# Designing a nanobody against an Ammoniphilus Nudix hydrolase domain

The target, a Nudix hydrolase domain-containing protein from Ammoniphilus: MAEKIVQENPDQHIYLTFSPDLFSERPDHVLVIPIYEGKLLFTCHSERGWELPGGKIEPGETASQATIRETWEETGATILAPKQIGEYRVESNEQVGFIKAIYLAKVVSIGPRPKGFETDDAALFGLDINTNQPQFSPYMKDIVFASIQKKLGTEIQLPT

The starting nanobody: QVQLVESGGGLVQPRGSLRLSCAASGFTSNIIFMSWYRQAPGKEREMVSTILIAGDRTNYSDSVKGRFTISRDNAKNTVYLHMNSLKPEDTAVYYCNARLVNGNPWGQGTQVTVSS

Predicted complex (target, then binder):
């Protein structure tokens, strides 16, 4: 599968791929798509609103390990068998952004959200959720989320 | 498989101290992070503290910050919970938990009782 370049506006380009052959060996961040009983598990960031879990990969941590950790920290969920399905970065004005690995994962249980971390809440949404509403994070309003949403609806076998 | 065994629980006076231990055995190199939880009678189980194996980053619930310290002895595959300034509210069964890529084992639990 070839790299897909998606332009959001004249000063910003998103480089997005769902092809494993193009995945970086050392991504900087993870974006997690946690699936529970056919629904998406979101976290409510205290400043940005509702979004998919994710964050920085810590030194000495693999992307898969970061995926498991970030999902638990932000939602209290236990996930199984995270699989990288995509990767993207955002560039503007000749600056290369952080590389974000996109992981799909089955939620096997949702426990109490651990306290002392950055997020305020967690909730389940349908795969077809309209994220252009004010309560959703700006990160859920770009072409990356729209592309993920399209993939989940047509091409990716959801974990059961 | 990873197996976890807690020890160190007991009866202690208020403002006293205890050290809990959680010894891990089996394929311990696959552990991502380890946690202490506690559950008092009639209450939901709650996270007390975590330690991320990569870099030994720690996190604490607000109820124990400044009183409890989580630490790890890599050579012994053991995680400790150092509990100071204990209160009757800390009375609970304390459980060790480990998170692996493909597993989430629990220990059997150890009782901590802080007398009033």
């Amino acid at each position: 599968m070839a790299e897909k370049i998606v332009q959001e506006n004249p000063d910003q380009h998103i480089y997005l791929t769902f092809s494993p052959d193009l995945f970086s060996e050392r991504p900087d961040h993870v974006l997690v798509i946690p699936i529970y009983e056919g629904k998406l598990l979101f976290t409510c960031h205290s400043e940005r609103g509702w979004e998919l879990p994710g964050g920085k990969i810590e030194p000495g941590e693999t992307a898969s390990q970061a995926t498991i950790r970030e999902t638990w920290e932000e939602t209290g969920a236990t996930i199984l068998a995270p699989k990288q399905i995509g990767e993207y970065r955002v560039e503007s004005n000749e600056q290369v952004g952080f590389i974000k690995a996109i992981y799909l994962a089955k939620v096997v249980s949702i426990g109490p959200r651990p306290k002392g971390f950055e997020t305020d809440d967690a909730a389940l949404f349908g795969l077809d959720i309209n994220t252009n509403q004010p309560q959703f994070s700006p990160y859920m309003k770009d072409i990356v989320f729209a592309s993920i949403q399209k993939k989940l609806g047509t091409e990716i076998q959801l974990p059961t | 498989q990873v197996q976890l065994v807690e020890s160190g629980g007991g009866l202690v006076q208020p403002r006293g101290s205890l050290r809990l231990s959680c010894a891990a055995s089996g394929f311990t190199s696959n552990i991502i992070f380890m946690s202490w939880y506690r559950q008092a009678p009639g209450k939901e189980r709650e996270m007390v503290s975590t330690i991320l194996i990569a870099g030994d980053r720690t996190n604490y619930s607000d109820s124990v910050k400044g009183r409890f310290t989580i630490s790890r002895d890599n050579a012994k595959n053991t995680v400790y919970l150092h509990m100071n300034s204990l209160k009757p509210e800390d009375t609970a069964v304390y459980y060790c938990n480990a998170r692996l890529v493909n597993g989430n084992p629990w220990g059997q639990g150890t009782q901590v009782t802080v007398s009033s």

The target site centres on a helix bearing Gln65, Ile68, Arg69, Trp72 and Glu73. Around it lie an acidic loop from Glu58 to Glu61, a strand from Thr78 to Leu80, and a loop from Pro114 to Phe117. The binder meets the site with all three CDR loops and framework residue Met47.

Numbering runs sequentially along each chain, without an antibody scheme. All structures and binding outcomes here come from a prediction model, not from measurement. Each variant is made from the best design so far, called the working design.

## The centre and edges of the site

The first variant is Asn59Glu/Arg99Gln. Asn59, in CDR2, rests against target Phe117, while Arg99, in CDR3, lies on target Ile68 and hydrogen-bonds to the backbone of Ile79. This binder is predicted to bind far less avidly than the starting design, which is retained. The model cannot place it reliably. Glutamine may be too short to replace the arginine, or glutamate may suit the aromatic neighbour poorly.

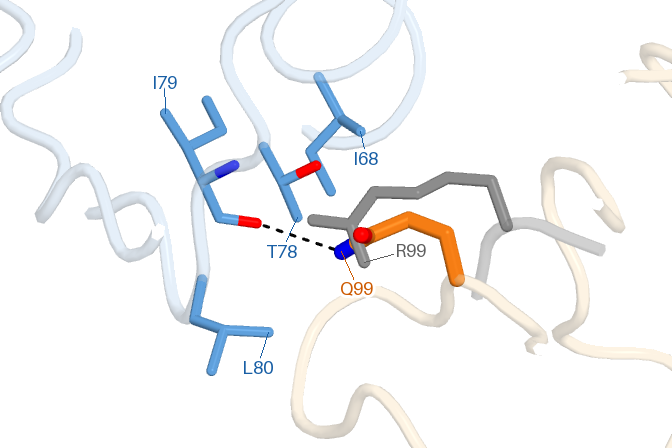
Arg99Gln near target Ile68, Thr78, Ile79 and Leu80, with the old side chain gray, the new one orange and target residues blue. These views use one predicted model apiece and draw its polar contacts as dashes; the text follows the consensus of the predictions, so the two can differ.

Phe33Val/Leu52Tyr changes two hydrophobic residues. Phe33, in CDR1, covers target Arg69 and Trp72, and Leu52, in CDR2, touches target Glu58 and Arg69. Predicted affinity is reduced, and the pair is dropped. With no dependable pose, the cause is uncertain: valine could leave a gap beside the tryptophan, and tyrosine could crowd the arginine.

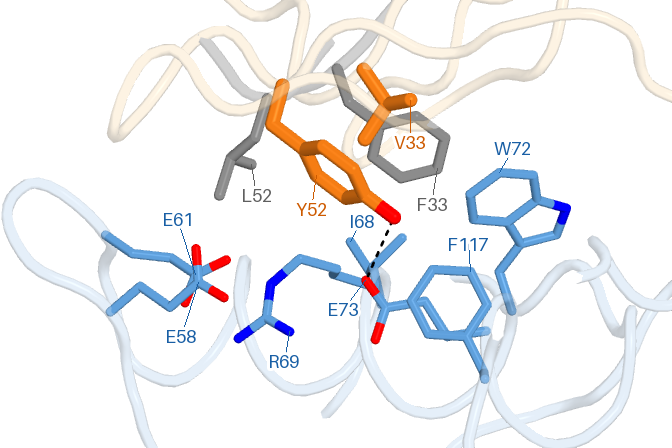
Phe33Val and Leu52Tyr, with target residues including Glu58, Arg69 and Trp72.

Asn104Arg alters a CDR3 residue that only grazes target Thr78. Introduced into the working design, it produces a large predicted loss in binding and is not kept. No convincing complex emerges, and so faint an original contact does not explain the loss.

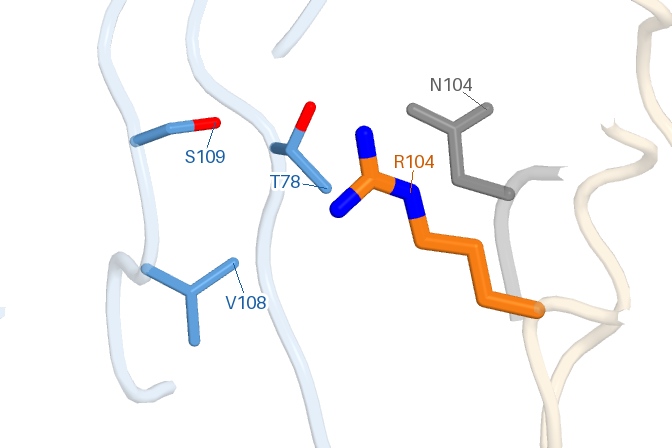
Asn104Arg beside target Thr78, Val108 and Ser109.

## The loops on either side of the helix

In Gly55Ser/Val101Asp, the CDR2 glycine has no consistent target contact, and the CDR3 valine sits against target Ile68. The variant is expected to bind much more tightly and becomes the working design.

Ser55 brushes target Glu58 and Pro59, and Asp101 lightly touches target Gln65, Ile68 and Leu80. Nearby, binder Leu52 gains contact with target Glu61, and binder Arg57 settles against target Glu58. Serine may steady CDR2 by restricting its backbone, and aspartate may suit a partly exposed position, but neither substitution can take the credit alone.

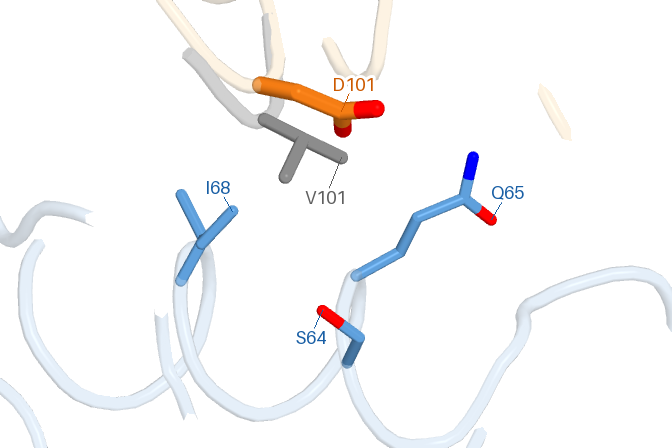
Val101Asp near target Ser64, Gln65 and Ile68.

Phe33Leu/Asp101Val replaces the ring lying on target Arg69 and Trp72 and swaps the lightly engaged aspartate back to valine. In a word, the prediction is worse, so the working design stands.

Leu33 keeps both neighbours, and Val101 returns to target Ile68. Binder Arg99, however, leaves target Ile68 and the Ile79 backbone to lie on Trp72 and hydrogen-bond to Thr78. That rearrangement may be the cost, though either substitution could cause it.

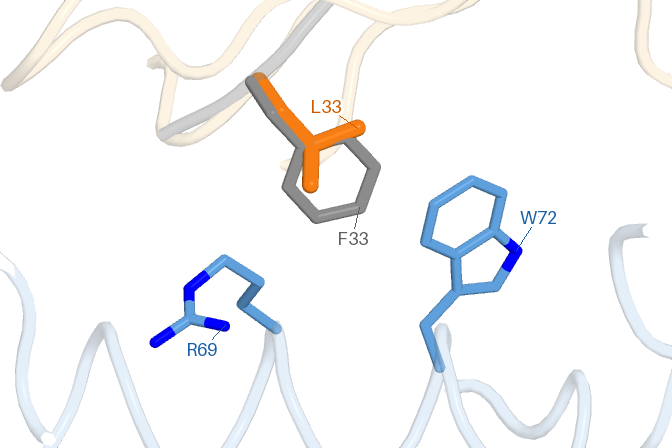
Phe33Leu against target Arg69 and Trp72.

Leu52Val shortens a side chain that now touches target Glu58, Glu61 and Arg69. The binder is predicted to bind more avidly than the working design, and Val52 is carried forward with Ser55 and Asp101.

Valine gives up target Glu61 but keeps Glu58 and Arg69, while binder Ser55 now presses against target Glu58 and hydrogen-bonds to it. The smaller side chain plausibly lets CDR2 seat more closely, trading a greasy contact with an acidic residue for a well-matched polar one.

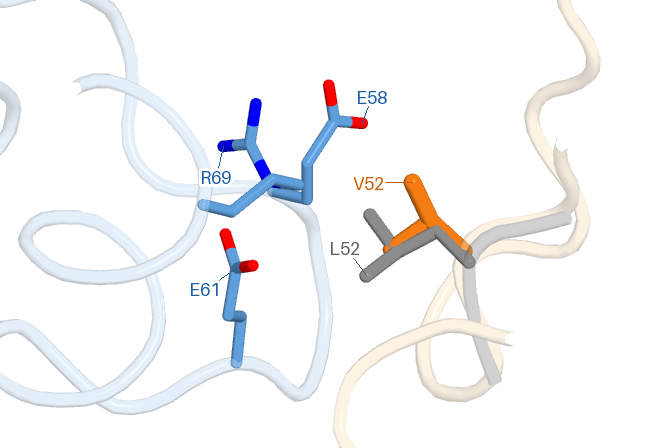
Leu52Val among target Glu58, Glu61 and Arg69.

## The helix face and neighbouring strand

Ile32Leu/Arg57Lys makes two conservative changes. Ile32, in CDR1, lies on target Gln65 and Ile68. Arg57 rests on target Glu58 and forms salt bridges with both Glu58 and Glu73, close to the like-charged Arg69. Predicted affinity is sharply reduced, and both old residues stay.

Leu32 has the same neighbours as before. Lys57 holds target Glu58 but loses Glu73, and binder Ser55 loses its hold on Glu58. Lysine's single amino group probably cannot span two carboxylates as arginine's broad guanidinium does, although the change at position 32 may also contribute.

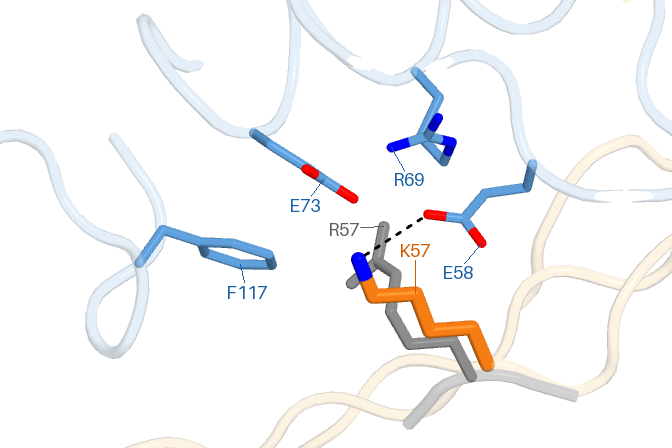
Arg57Lys with target Glu58, Arg69, Glu73 and Phe117.

Ile32Val/Arg99Leu trims the residue on target Gln65 and Ile68 and replaces the arginine that reaches across target Ile68 to the Ile79 backbone. The pair produces a large loss in modelled binding and is set aside. No trustworthy pose results. Leucine cannot supply the side-chain hydrogen bond and valine offers less surface, so either could be responsible.

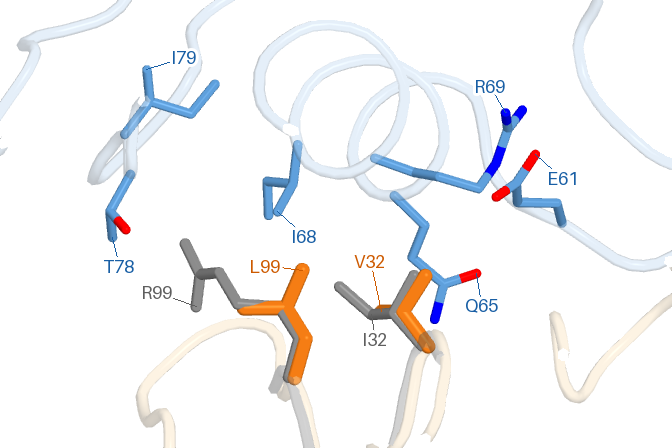
Ile32Val and Arg99Leu laid onto the earlier design's pose, near target Gln65, Ile68, Thr78 and Ile79.

Ile32Val alone removes just one carbon from the side chain on target Gln65 and Ile68. The variant is expected to bind far less tightly, so Ile32 remains.

Val32 still touches both residues, but binder Arg99 gains contact with target Thr78 and loses its hydrogen bond to the Ile79 backbone. Isoleucine's full length and shape may set how the nanobody sits on the helix, with effects that reach CDR3.

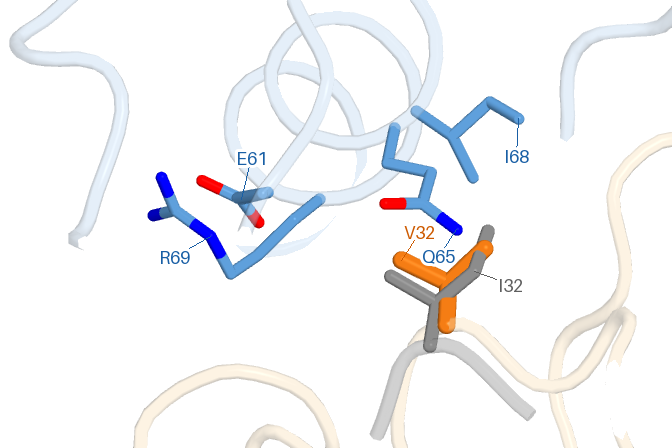
Ile32Val with target Glu61, Gln65, Ile68 and Arg69.

Asn30Glu/Phe33Leu pairs a CDR1 position that makes no lasting target contact with the ring on target Arg69 and Trp72. The one-word forecast is worse, and neither substitution is adopted.

Glu30 finds no partner, and Leu33 keeps the old neighbours. Binder Arg99 again moves onto target Trp72 and bonds to Thr78 in place of the Ile79 backbone. Since both Leu33 variants show this shift, the loss of the ring is its likely source, perhaps by opening space beside the tryptophan. Phe33Leu has not been tested alone, however.

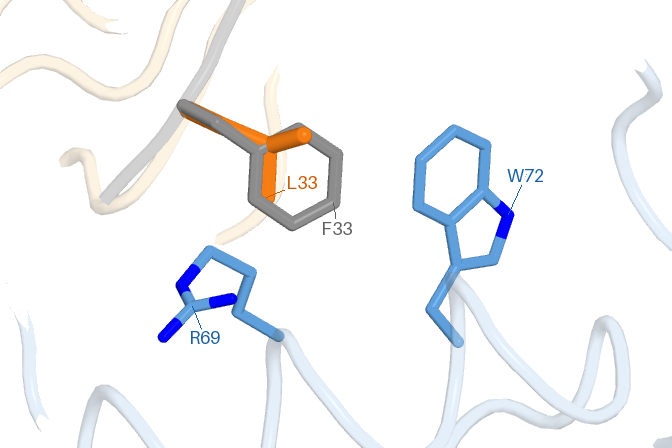
Phe33Leu beside target Arg69 and Trp72.

Arg99Leu by itself replaces the residue that covers target Ile68 and bonds to the Ile79 backbone. This binder is predicted to bind far less avidly, and Arg99 is kept. The model finds no reliable placement. Leucine would seem a natural partner for an isoleucine, so the result suggests that arginine's reach, charge or hydrogen bond matters beyond simple hydrophobic contact.

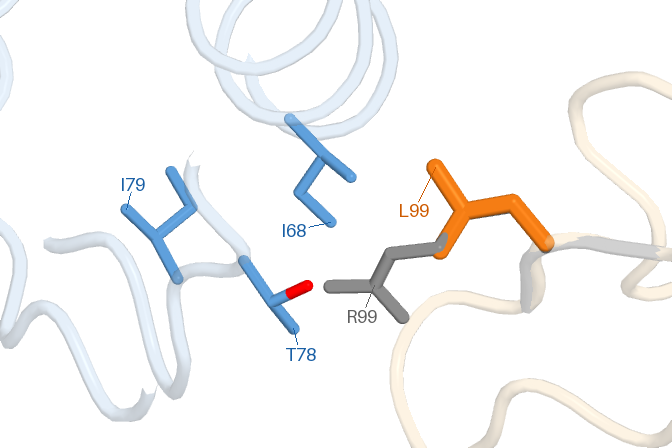
Arg99Leu laid onto the earlier design's pose, with target Ile68, Thr78 and Ile79.

## The acidic loop and surrounding contacts

Phe33Leu/Val52Asp changes two residues touching target Arg69, the first also on Trp72 and the second on Glu58. Computed affinity is greatly reduced, and the variant is discarded. Its pose is unresolved. Aspartate might have paired with target Arg69, but it would also approach target Glu58 and Glu61. Repulsion there may add to any cost of Leu33.

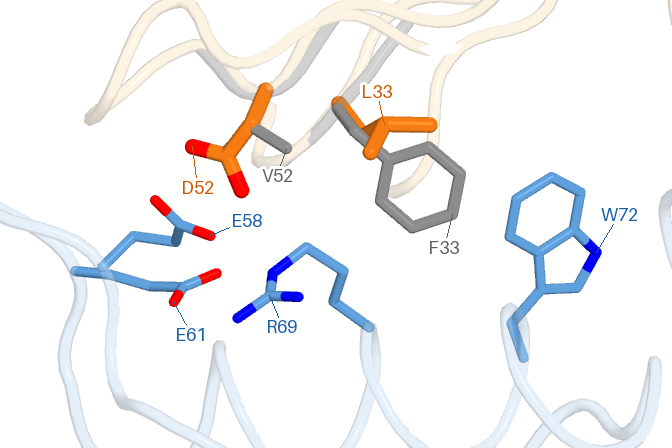
Phe33Leu and Val52Asp laid onto the earlier design's pose, with target Glu58, Glu61, Arg69 and Trp72.

Val52Trp puts the largest side chain where valine meets target Glu58 and Arg69. It produces a large predicted loss in binding, leaving Val52 in place. No credible pose appears. Crowding is the likely reason, consistent with valine outperforming leucine and with the poor result for the variant containing Tyr52.

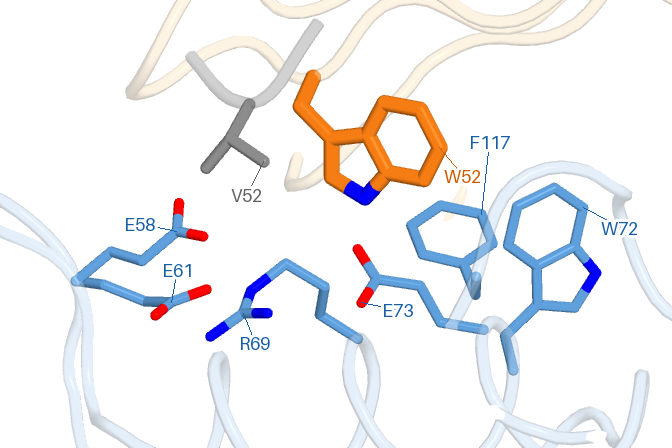
Val52Trp among target residues including Glu58, Glu61 and Arg69.

Ala54Ser/Arg57Lys adds a hydroxyl to the CDR2 alanine on target Gly60 and Glu61, and replaces the arginine bridging target Glu58 and Glu73. The variant is expected to bind much less tightly and is not taken forward.

Ser54 hydrogen-bonds to the backbone of target Pro59 and keeps Gly60, but loses Glu61. Lys57 retains only the salt bridge to target Glu58, and binder Ser55 again disengages. The losses shared by both Lys57 variants point to the lysine, without clearing its partner substitutions.

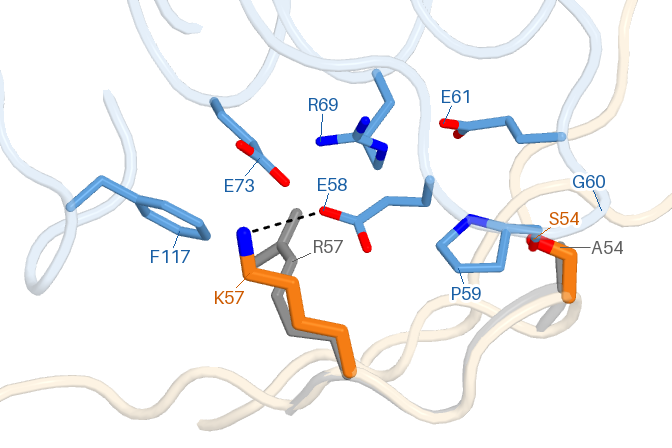
Ala54Ser and Arg57Lys, with target Glu58 through Glu61, Arg69 and Glu73.

Ala54Ile/Asp101Tyr enlarges the alanine on target Gly60 and Glu61 and the aspartate that skims target Ile68 and Leu80. Summed up, the prediction is far worse, and the working design is unchanged.

Ile54 keeps both neighbours. Tyr101 spreads over target Ser64, Ile68, Ala81 and Pro82, hydrogen-bonding to the backbone of the last two. Binder Tyr37 gains a hydrogen bond to target Trp72 and binder Arg99 touches target Thr78, while binder Ser55 no longer packs closely against target Glu58. This richer set of contacts does not explain the loss, though the added bulk may disturb the seating of CDR2.

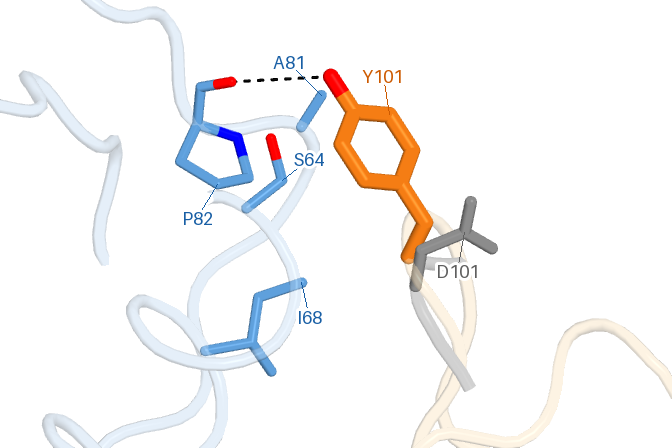
Asp101Tyr with target Ser64, Ile68, Ala81 and Pro82.

Val52Thr/Arg99Tyr makes the residue on target Glu58 and Arg69 more polar, and puts a ring in place of the arginine at target Ile68 and Ile79. The binder is predicted to bind far less avidly, so neither change is kept. Its placement is uncertain. Losing Arg99 could suffice, as it does with leucine, which leaves the effect of Thr52 unknown.

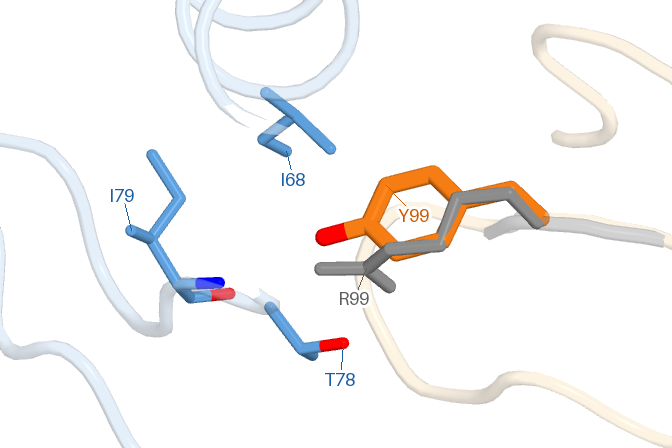
Arg99Tyr laid onto the earlier design's pose, near target Ile68, Thr78 and Ile79.

Thr50Val/Arg57Tyr removes the hydroxyl from a CDR2 residue on target Trp72, and the charge that pairs with target Glu58 and Glu73. Predicted affinity is steeply reduced, and the pair is dropped. The model settles on no pose. Tyrosine cannot form either salt bridge, which is the likelier cause, but Val50 is not tested separately.

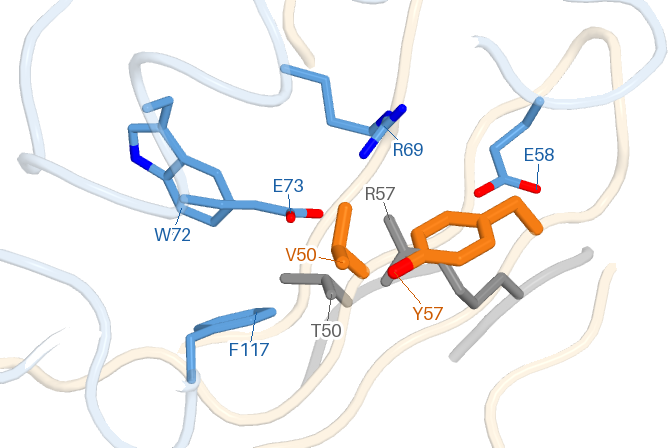
Thr50Val and Arg57Tyr, with target residues including Glu58, Trp72 and Glu73.

## What the target asks of a binder

The best design carries Leu52Val/Gly55Ser/Val101Asp. Its interface is modelled with confidence, and it is predicted to bind far better than the starting nanobody.

Its sequence: QVQLVESGGGLVQPRGSLRLSCAASGFTSNIIFMSWYRQAPGKEREMVSTIVIASDRTNYSDSVKGRFTISRDNAKNTVYLHMNSLKPEDTAVYYCNARLDNGNPWGQGTQVTVSS

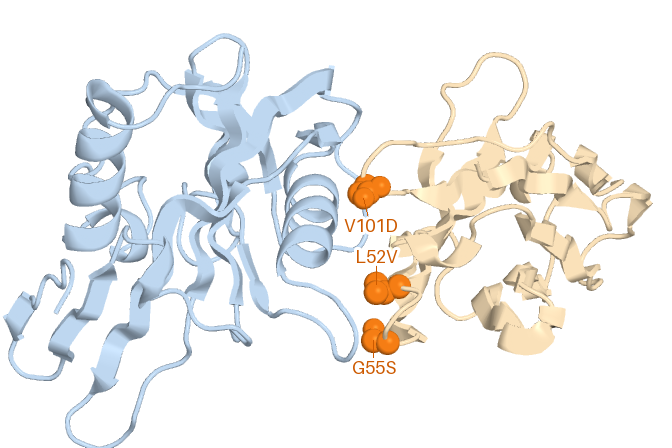
The whole final complex, with the target pale blue, the binder pale orange and the side chains that differ from the start as orange spheres.

The predictions favor an arginine at each side of the site: binder Arg57 to bridge target Glu58 and Glu73, and binder Arg99 to cross target Ile68 and bond to the Ile79 backbone. Between them, they favor a full-length isoleucine at binder position 32 against target Gln65 and Ile68, and probably an aromatic ring at position 33 over target Arg69 and Trp72. Binder Met47, Thr50 and Asn59 complete the contact with target Trp72, Pro114 and Phe117, though their individual needs are unresolved.

Facing the acidic loop, the predictions favor small binder residues: Val52, Ala54 and a Ser55 that can hydrogen-bond to target Glu58. Asp101 accompanies Ser55 in the largest predicted gain but makes little contact itself.

They disfavor bulk at binder position 52, shortening Ile32, replacing Arg99 and placing arginine at position 104. On the evidence of paired changes, they also disfavor replacing Arg57 or Phe33, an acid at position 52, and enlarging positions 54 and 101 together. Here, preserving the two arginines' contacts and a close-seated CDR2 appears to matter more than adding contact area.